# Shaping a minibinder against a HAD family hydrolase

Our starting design was an 83-residue minibinder that laid three helices and a loop against a mostly helical patch on a HAD family hydrolase from Parachlamydiaceae. Every structure and binding effect here came from prediction rather than measurement.

The target sequence: MKKKLIIFDCDGVLVDSEYIASRIFSEALLSYGYTISTEESIKRFTGVNEHDARQMILNEASINIPENYWALEQPKLHKAYETELTSLMLPVLEMLDILELPRCVASNSSRSHVANCLKLSQQSTYFAERAIFTSQQVKKPKPAPDLFLFAASEMGFKPEECIVVEDSATGAQAAVAAGMDVLVFLGGSHASHEWYRSHIAHYGKPIVSSCQELLEAIFQALNSNID

The starting binder: MDAMFEFIERLAEKGRLKKAFFLILILFVIFEADGSFRRDSFSRIYGGFEFNPDMDEEDIREMIRLLRENPDEFVDYLERYLR

Predicted structure:
Amino acid sequence: MKKKLIIFDCDGVLVDSEYIASRIFSEALLSYGYTISTEESIKRFTGVNEHDARQMILNEASINIPENYWALEQPKLHKAYETELTSLMLPVLEMLDILELPRCVASNSSRSHVANCLKLSQQSTYFAERAIFTSQQVKKPKPAPDLFLFAASEMGFKPEECIVVEDSATGAQAAVAAGMDVLVFLGGSHASHEWYRSHIAHYGKPIVSSCQELLEAIFQALNSNID
Amino acid sequence: MDAMFEFIERLAEKGRLKKAFFLILILFVIFEADGSFRRDSFSRIYGGFEFNPDMDEEDIREMIRLLRENPDEFVDYLERYLR
């Protein structure tokens, strides 16, 4: 199959944002009396929505976390991103730019969040404005296939022509449901732990742990195009 | 790494020498950084090296060989060749 489009998730793939968010989250929980380290919060709450996380904490510790707690923490989170957010994908994006290979972003986050992350990480120039897609544009977010199918369609490519780069079980499920190849990228600081690798390995999809490994996988696919 | 070098060699065989050259330079930066990227990593490429239009396929293969086997000589080769 000819590969013609690379579809990137944003958080944990383009930017090293998930550890920062988890730290702010664990600090917020401490302010309500619930003690948890950043690493343990990632382990426990990754993939868990806000309502379910609050219920888990209530059941475990009898601590009632306010429904609006995360909205209250957004200014602190944004300030942390301004000083701490780093890129994960610059060398890959630079090589794709030289190759003139189409790429886009597909994220469950808001457009403003994605745009801000790209700006802060100096990766905005690698993506046209029309190449940023978010779940607000589709009926169902990841793990449903809707967002990836929409992104491929808007970019003018068939699902079998796409490679998705994701860091999460939810994103990998969405790519499979869309009929797309997926490379699971574990180069983000949130994904550096063996328990995270073990969790994601159950999905049986190719794992790459660095930009070098990701590039090798991409070039393997591109070499197949040349025949 | 083998797939990356294979792709670059195929570009050179097809006459896409400028593209092959810059892909090799990006790989050099990736290898030199040893997984540690800074915001100015790419300015070293675009501020320091120029494509030589007299370059041929064998020059690309030699650059790949040097990058693979002796990166210290890689820069010396570029500076002598690219004048």

The binder's helix 1 ran along target F219 and N223, with the beginning of its backbone hydrogen-bonded to target E216. Helix 2 covered target P91, M95, I98 and L99, and the following loop also reached P91. From helix 3, binder Y46 hydrogen-bonded to target E94. Each variant was built on the best binder so far, the current lead.

## 1. Positions 7 and 42

We begin with F to M at position 7 and F to L at position 42: predicted binding improved greatly. In helix 1, methionine kept target L99 and F219 but let go of L222 and N223. In helix 3, leucine kept target L90 and E94 but left P91. Slimmer hydrophobic side chains may have seated better than rigid rings, though neither change was tested alone. Both were carried forward.

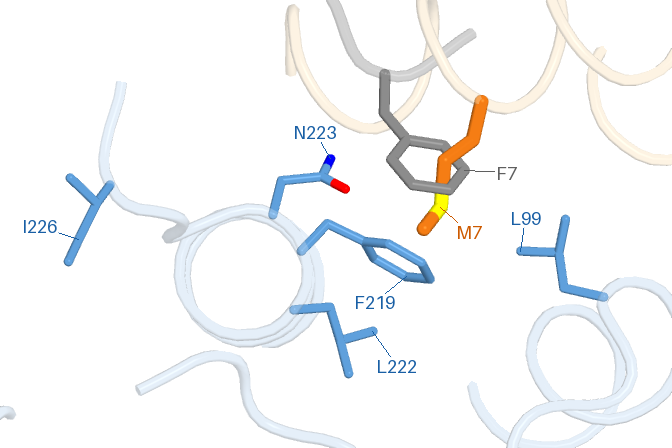
F to M at position 7, with the old side chain gray, the new one orange, and target residues including L99, F219 and N223 blue. These views use one predicted model apiece and draw its polar contacts as dashes; some don't hold up in repeat predictions, and the text doesn't count them.

## 2. Positions 23 and 31

For L to I at position 23 with F to K at position 31, the computed result was weaker binding, so the lead stood. Both sat in helix 2. Isoleucine still met target M95, I98 and L99, whereas lysine only grazed target Q212, where the ring had rested. That lost packing was a plausible cost, as was isoleucine's different branching.

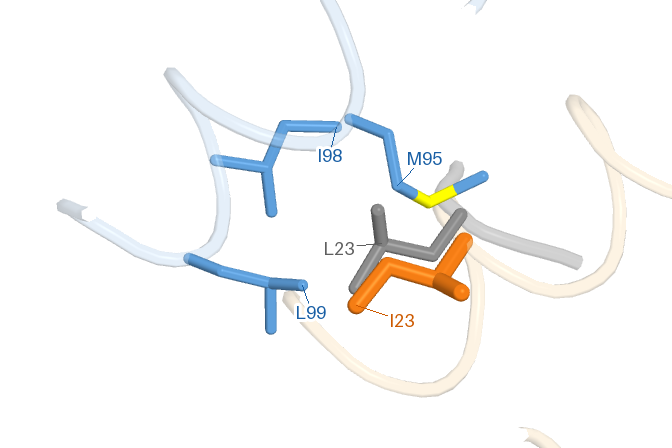
L to I at position 23, beside target M95, I98 and L99.

## 3. Positions 23 and 37

The variant with L to I at position 23 and F to Y at position 37 was expected to bind less tightly than the current lead. In the loop, tyrosine kept target L90 and P91 and added S87, L88 and C211, including a backbone hydrogen bond to S87. Isoleucine, however, lost target L99. Extra loop contacts did not guarantee a better design, and suspicion fell again on isoleucine.

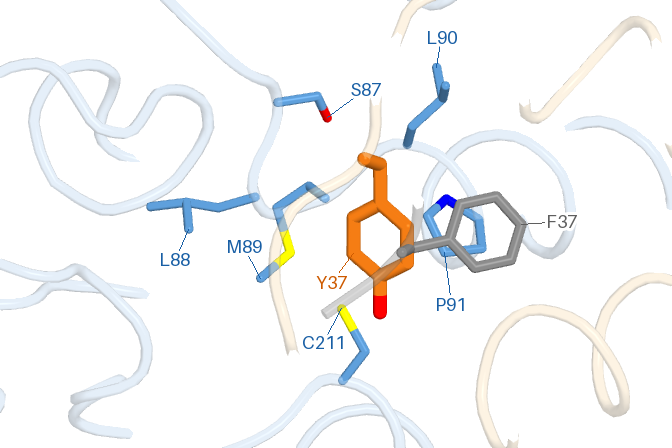
F to Y at position 37, near target S87, L88, L90, P91 and C211.

## 4. Position 2

With D to K at position 2, the modelled binder engaged the target about as strongly as the current lead did. Neither side chain, at the start of helix 1, held a lasting target contact, which probably explained why reversing the charge mattered so little. The change was not kept.

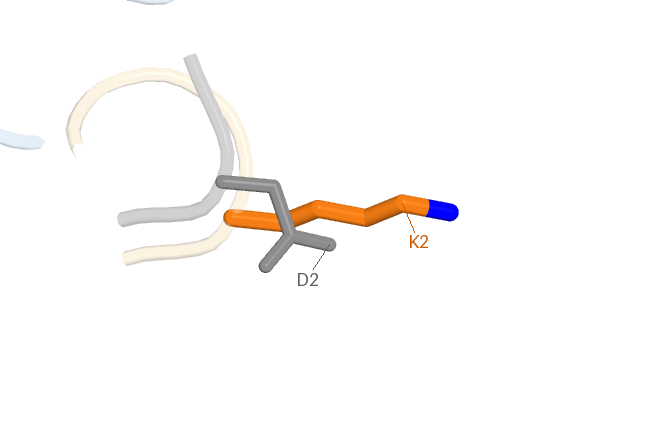
D to K at position 2, with no target residue close enough to be drawn.

## 5. Positions 26 and 42

When the binder took on I to T at position 26 and L to T at position 42, the predicted result was weaker binding. In helix 2, binder T26 kept target E94 and M95 and added P91. Binder T42, though, fell away from target L90 and E94, and nearby binder Y46 stopped packing against E94. Threonine was perhaps too short and polar to replace that leucine. The lead stayed.

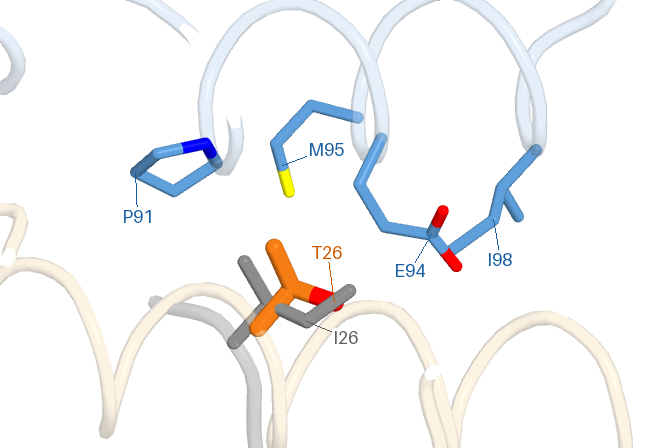
I to T at position 26, beside target P91, E94, M95 and I98.

## 6. Position 3

Once A to Q at position 3 was introduced, binding was expected to decrease relative to the current lead. Alanine in helix 1 had nestled against target F219 and N223; glutamine traded both for Q220. This isolated change suggested that a small side chain let the helix lie close, and alanine remained.

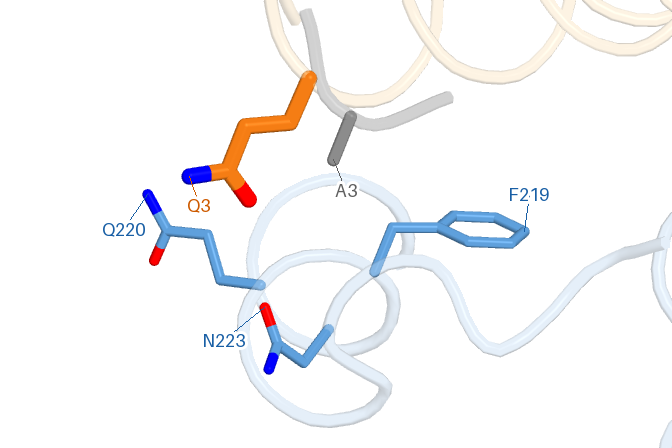
A to Q at position 3, near target F219, Q220 and N223.

## 7. Positions 23 and 42

Next came L to R at position 23 and L to Y at position 42: predicted binding worsened sharply. The variant could not be placed reliably on the target, so there were no new contacts to read. Arginine would have brought a charge among hydrophobic target M95, I98 and L99, and tyrosine a bulky ring beside target L90. Either might have spoiled the fit, and both were dropped.

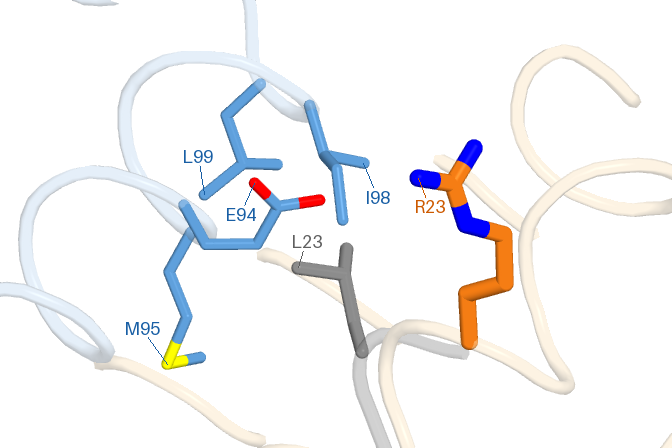
L to R at position 23, laid onto the earlier design's pose, with target E94, M95, I98 and L99.

## 8. Positions 7 and 37

For M to Q at position 7 with F to W at position 37, the calculation gave weaker binding. Glutamine left target L99 and F219 and merely brushed N223, S224 and I226. Tryptophan kept target P91 but exchanged L90 for C211. Glutamine, similar to methionine in length but polar, probably suited that greasy site poorly, though the larger ring could also have contributed. The lead was unchanged.

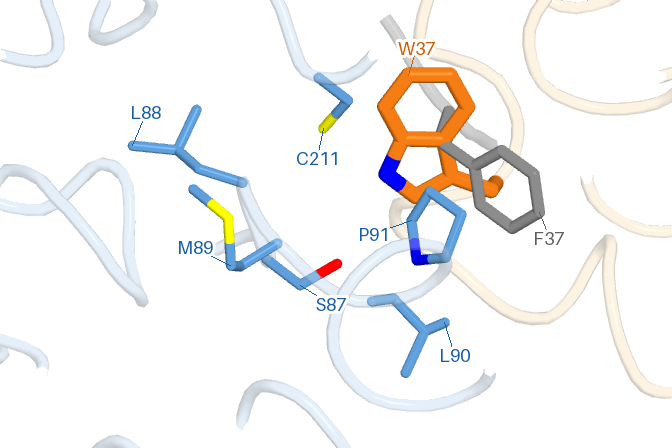
F to W at position 37, near target L90, P91 and C211.

## 9. Position 46

The variant with Y to R at position 46 was predicted to bind far less tightly than the current lead. Tyrosine in helix 3 had both packed against target E94 and hydrogen-bonded to it. Arginine made a salt bridge there instead, while the lead's salt bridge from binder K19 to target E100 disappeared. Pairing opposite charges apparently could not replace what tyrosine offered.

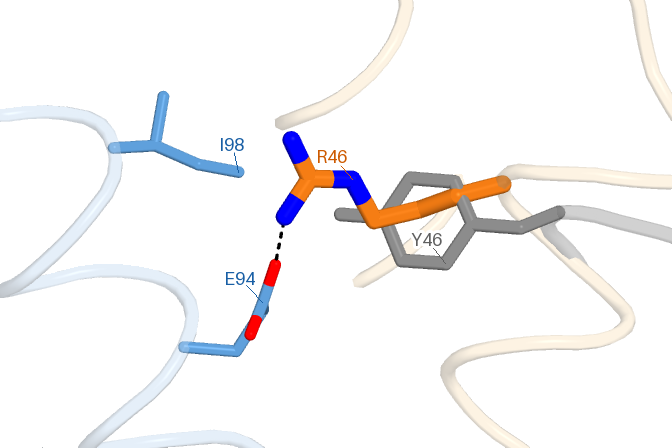
Y to R at position 46, beside target E94 and I98.

## 10. Positions 11 and 46

With L to F at position 11 and Y to F at position 46, the modelled binder engaged the target much less strongly than the current lead did. Position 11, in helix 1, still touched target L99. Binder F46 still lay against target E94 but lacked the hydroxyl for a hydrogen bond, and the bridge to target E100 went again. This suggested that the ring alone was insufficient, although added bulk at position 11 may have shared the blame.

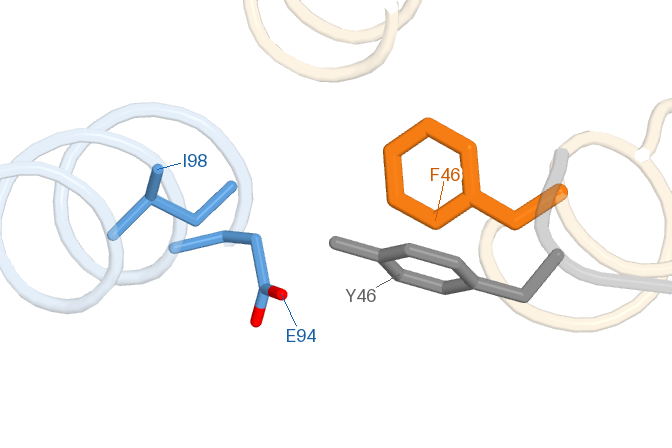
Y to F at position 46, beside target E94 and I98.

## 11. Positions 4 and 26

Giving the binder M to T at position 4 and I to V at position 26 brought a predicted improvement in binding. In helix 1, threonine gave up target M95, kept F219, and hydrogen-bonded to E216 through both side chain and backbone. The backbone of binder residues 1 to 3 also regained its bonds to E216. A helix's first turn has free amide groups that welcome a carboxylate, and threonine may have secured that arrangement. Valine kept target E94 and M95 and added P91, so it too may have helped. The pair entered the lead.

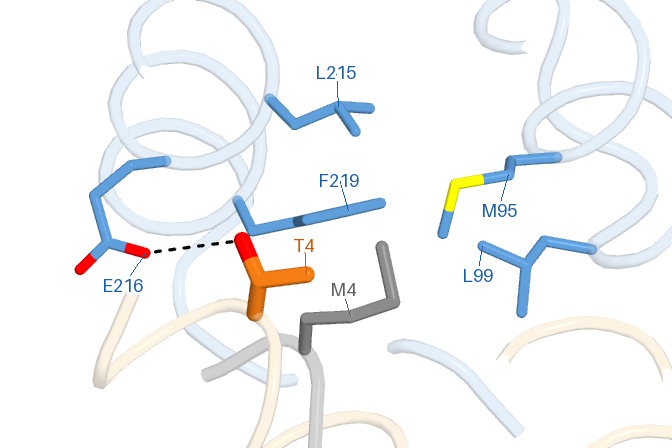
M to T at position 4, near target M95, E216 and F219.

## 12. Positions 3 and 42

With A to Y at position 3 and L to A at position 42 in place, binding was expected to fall steeply relative to the current lead. Tyrosine retained alanine's contacts with target E216, F219 and Q220. Binder A42, however, no longer reached target L90 or E94, and binder F37 lost the hold it had on target S87 and L88 in the lead. Shortening position 42 may have loosened that side, though a cost from tyrosine could not be excluded.

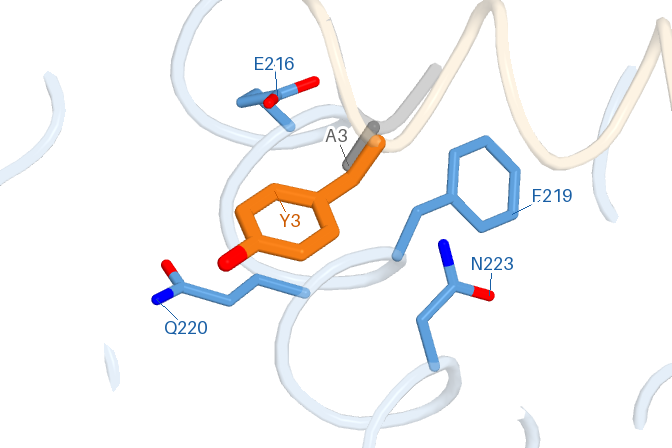
A to Y at position 3, near target E216, F219, Q220 and N223.

## 13. Positions 30 and 37

Then came I to K at position 30 and F to W at position 37: computed binding worsened greatly, and neither was kept. No trustworthy bound arrangement emerged. Isoleucine in helix 2 had covered target P91, C211 and Q212, where burying a charge would likely be costly. Tryptophan might also have crowded the adjoining loop.

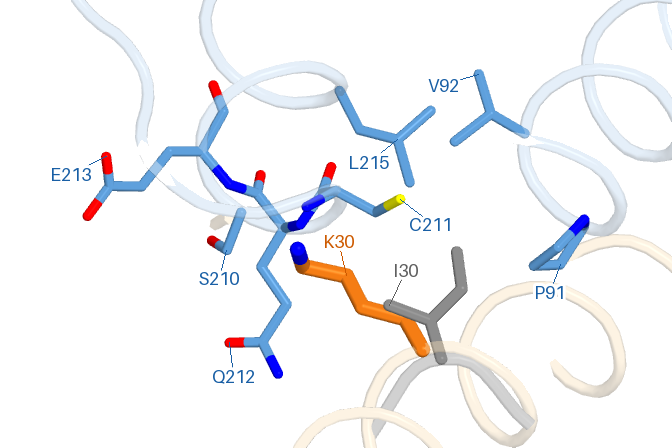
I to K at position 30, laid onto the earlier design's pose, with target P91, C211, Q212 and L215.

## 14. Positions 4 and 31

For T to I at position 4 with F to L at position 31, the prediction was much weaker binding. Isoleucine packed against target L215, E216 and F219 but lost threonine's hydrogen bonds to E216. Leucine still touched target Q212, as the ring had. The missing hydrogen bonds seemed the likelier cause, and the lead stood.

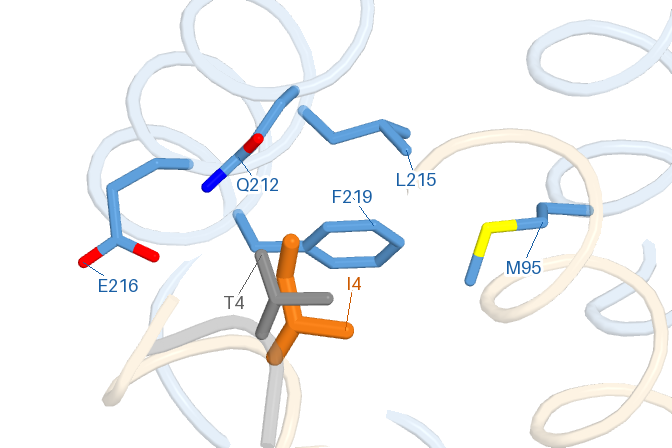
T to I at position 4, near target L215, E216 and F219.

## 15. Positions 19 and 31

The variant with K to Y at position 19 and F to Y at position 31 was expected to bind far less tightly than the current lead. Lysine in helix 2 had lain against target I98, which its replacement hardly reached. Binder Y31 kept target Q212. These modest shifts did not explain so large a drop.

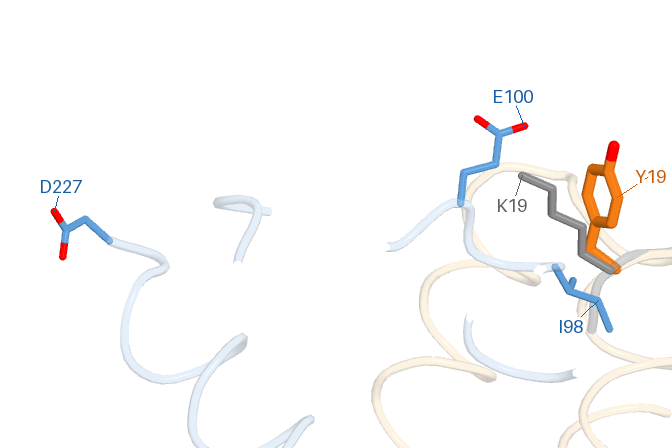
K to Y at position 19, near target I98, E100 and D227.

## 16. Position 30

With I to M at position 30, the modelled binder engaged the target more strongly than the current lead did. Methionine kept target P91, C211 and Q212 and extended to L215, suggesting that a longer, flexible hydrophobic chain filled the site better. Elsewhere, binder K19 regained its bridge to target E100, while backbone bonds from binder M1 to target E216 and binder F37 to target S87 lapsed. The change was carried forward.

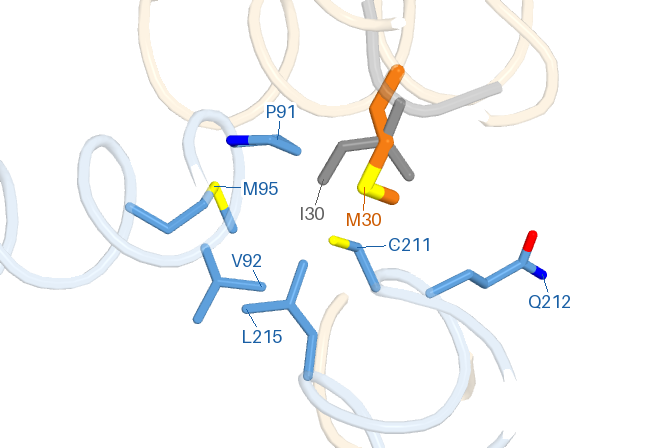
I to M at position 30, beside target P91, C211, Q212 and L215.

## 17. Positions 1 and 3

When the binder took on M to Y at position 1 and A to K at position 3, the predicted result was a large loss of binding. Its placement was too uncertain to interpret. Methionine, just before helix 1, had touched target Q212, and alanine had met target F219 and Q220. Larger residues may have disturbed the neighboring anchor on target E216. Neither was kept.

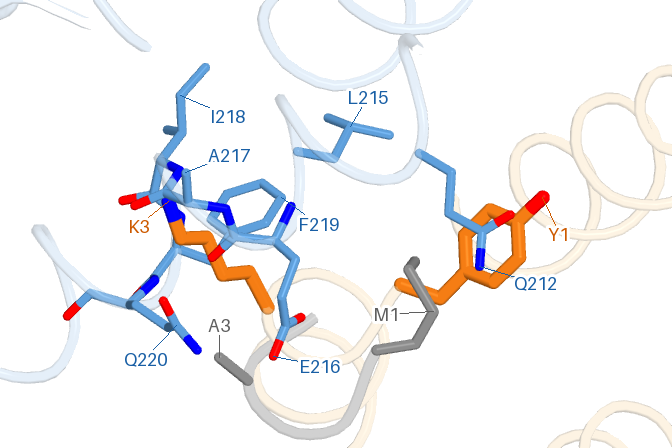
M to Y at position 1 and A to K at position 3, laid onto the earlier design's pose, with target Q212, E216, F219 and Q220.

## What the predictions favored

The best design was variant 16, predicted to bind far better than the start, with a confidently modelled interface. It carried the new binder residues T4, M7, V26, M30 and L42.

Its sequence: MDATFEMIERLAEKGRLKKAFFLILVLFVMFEADGSFRRDSLSRIYGGFEFNPDMDEEDIREMIRLLRENPDEFVDYLERYLR

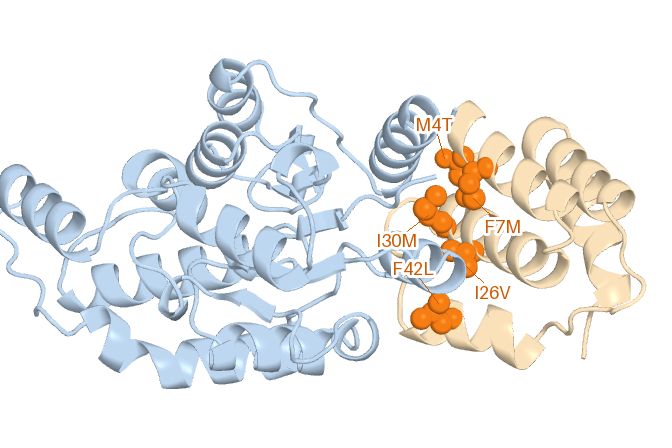
The whole final complex, with the target pale blue, the binder pale orange, and side chains that differ from the start as orange spheres.

The predictions favored a hydrophobic center of aliphatic side chains: binder M7 against target L99 and F219, binder L23, V26 and L27 around target M95, and binder M30 reaching target L215. Alongside it, they preferred a medium-sized leucine at binder position 42 and retained phenylalanines at 31 and 37.

Around that center, they favored polar anchors on the target's glutamates: binder T4 and the start of helix 1 on target E216, with a small alanine at position 3; binder Y46 offering ring and hydroxyl to target E94; and binder K19 beside target E100.

Single changes directly supported A3, M30 and Y46 in the binder; the other preferences rested on paired changes or contacts alone. With that caution, the predictions argued against bulk at position 3, a polar residue at 7, charges at 23 or 30, a short or aromatic side chain at 42, and giving up the hydroxyl at 4 or 46.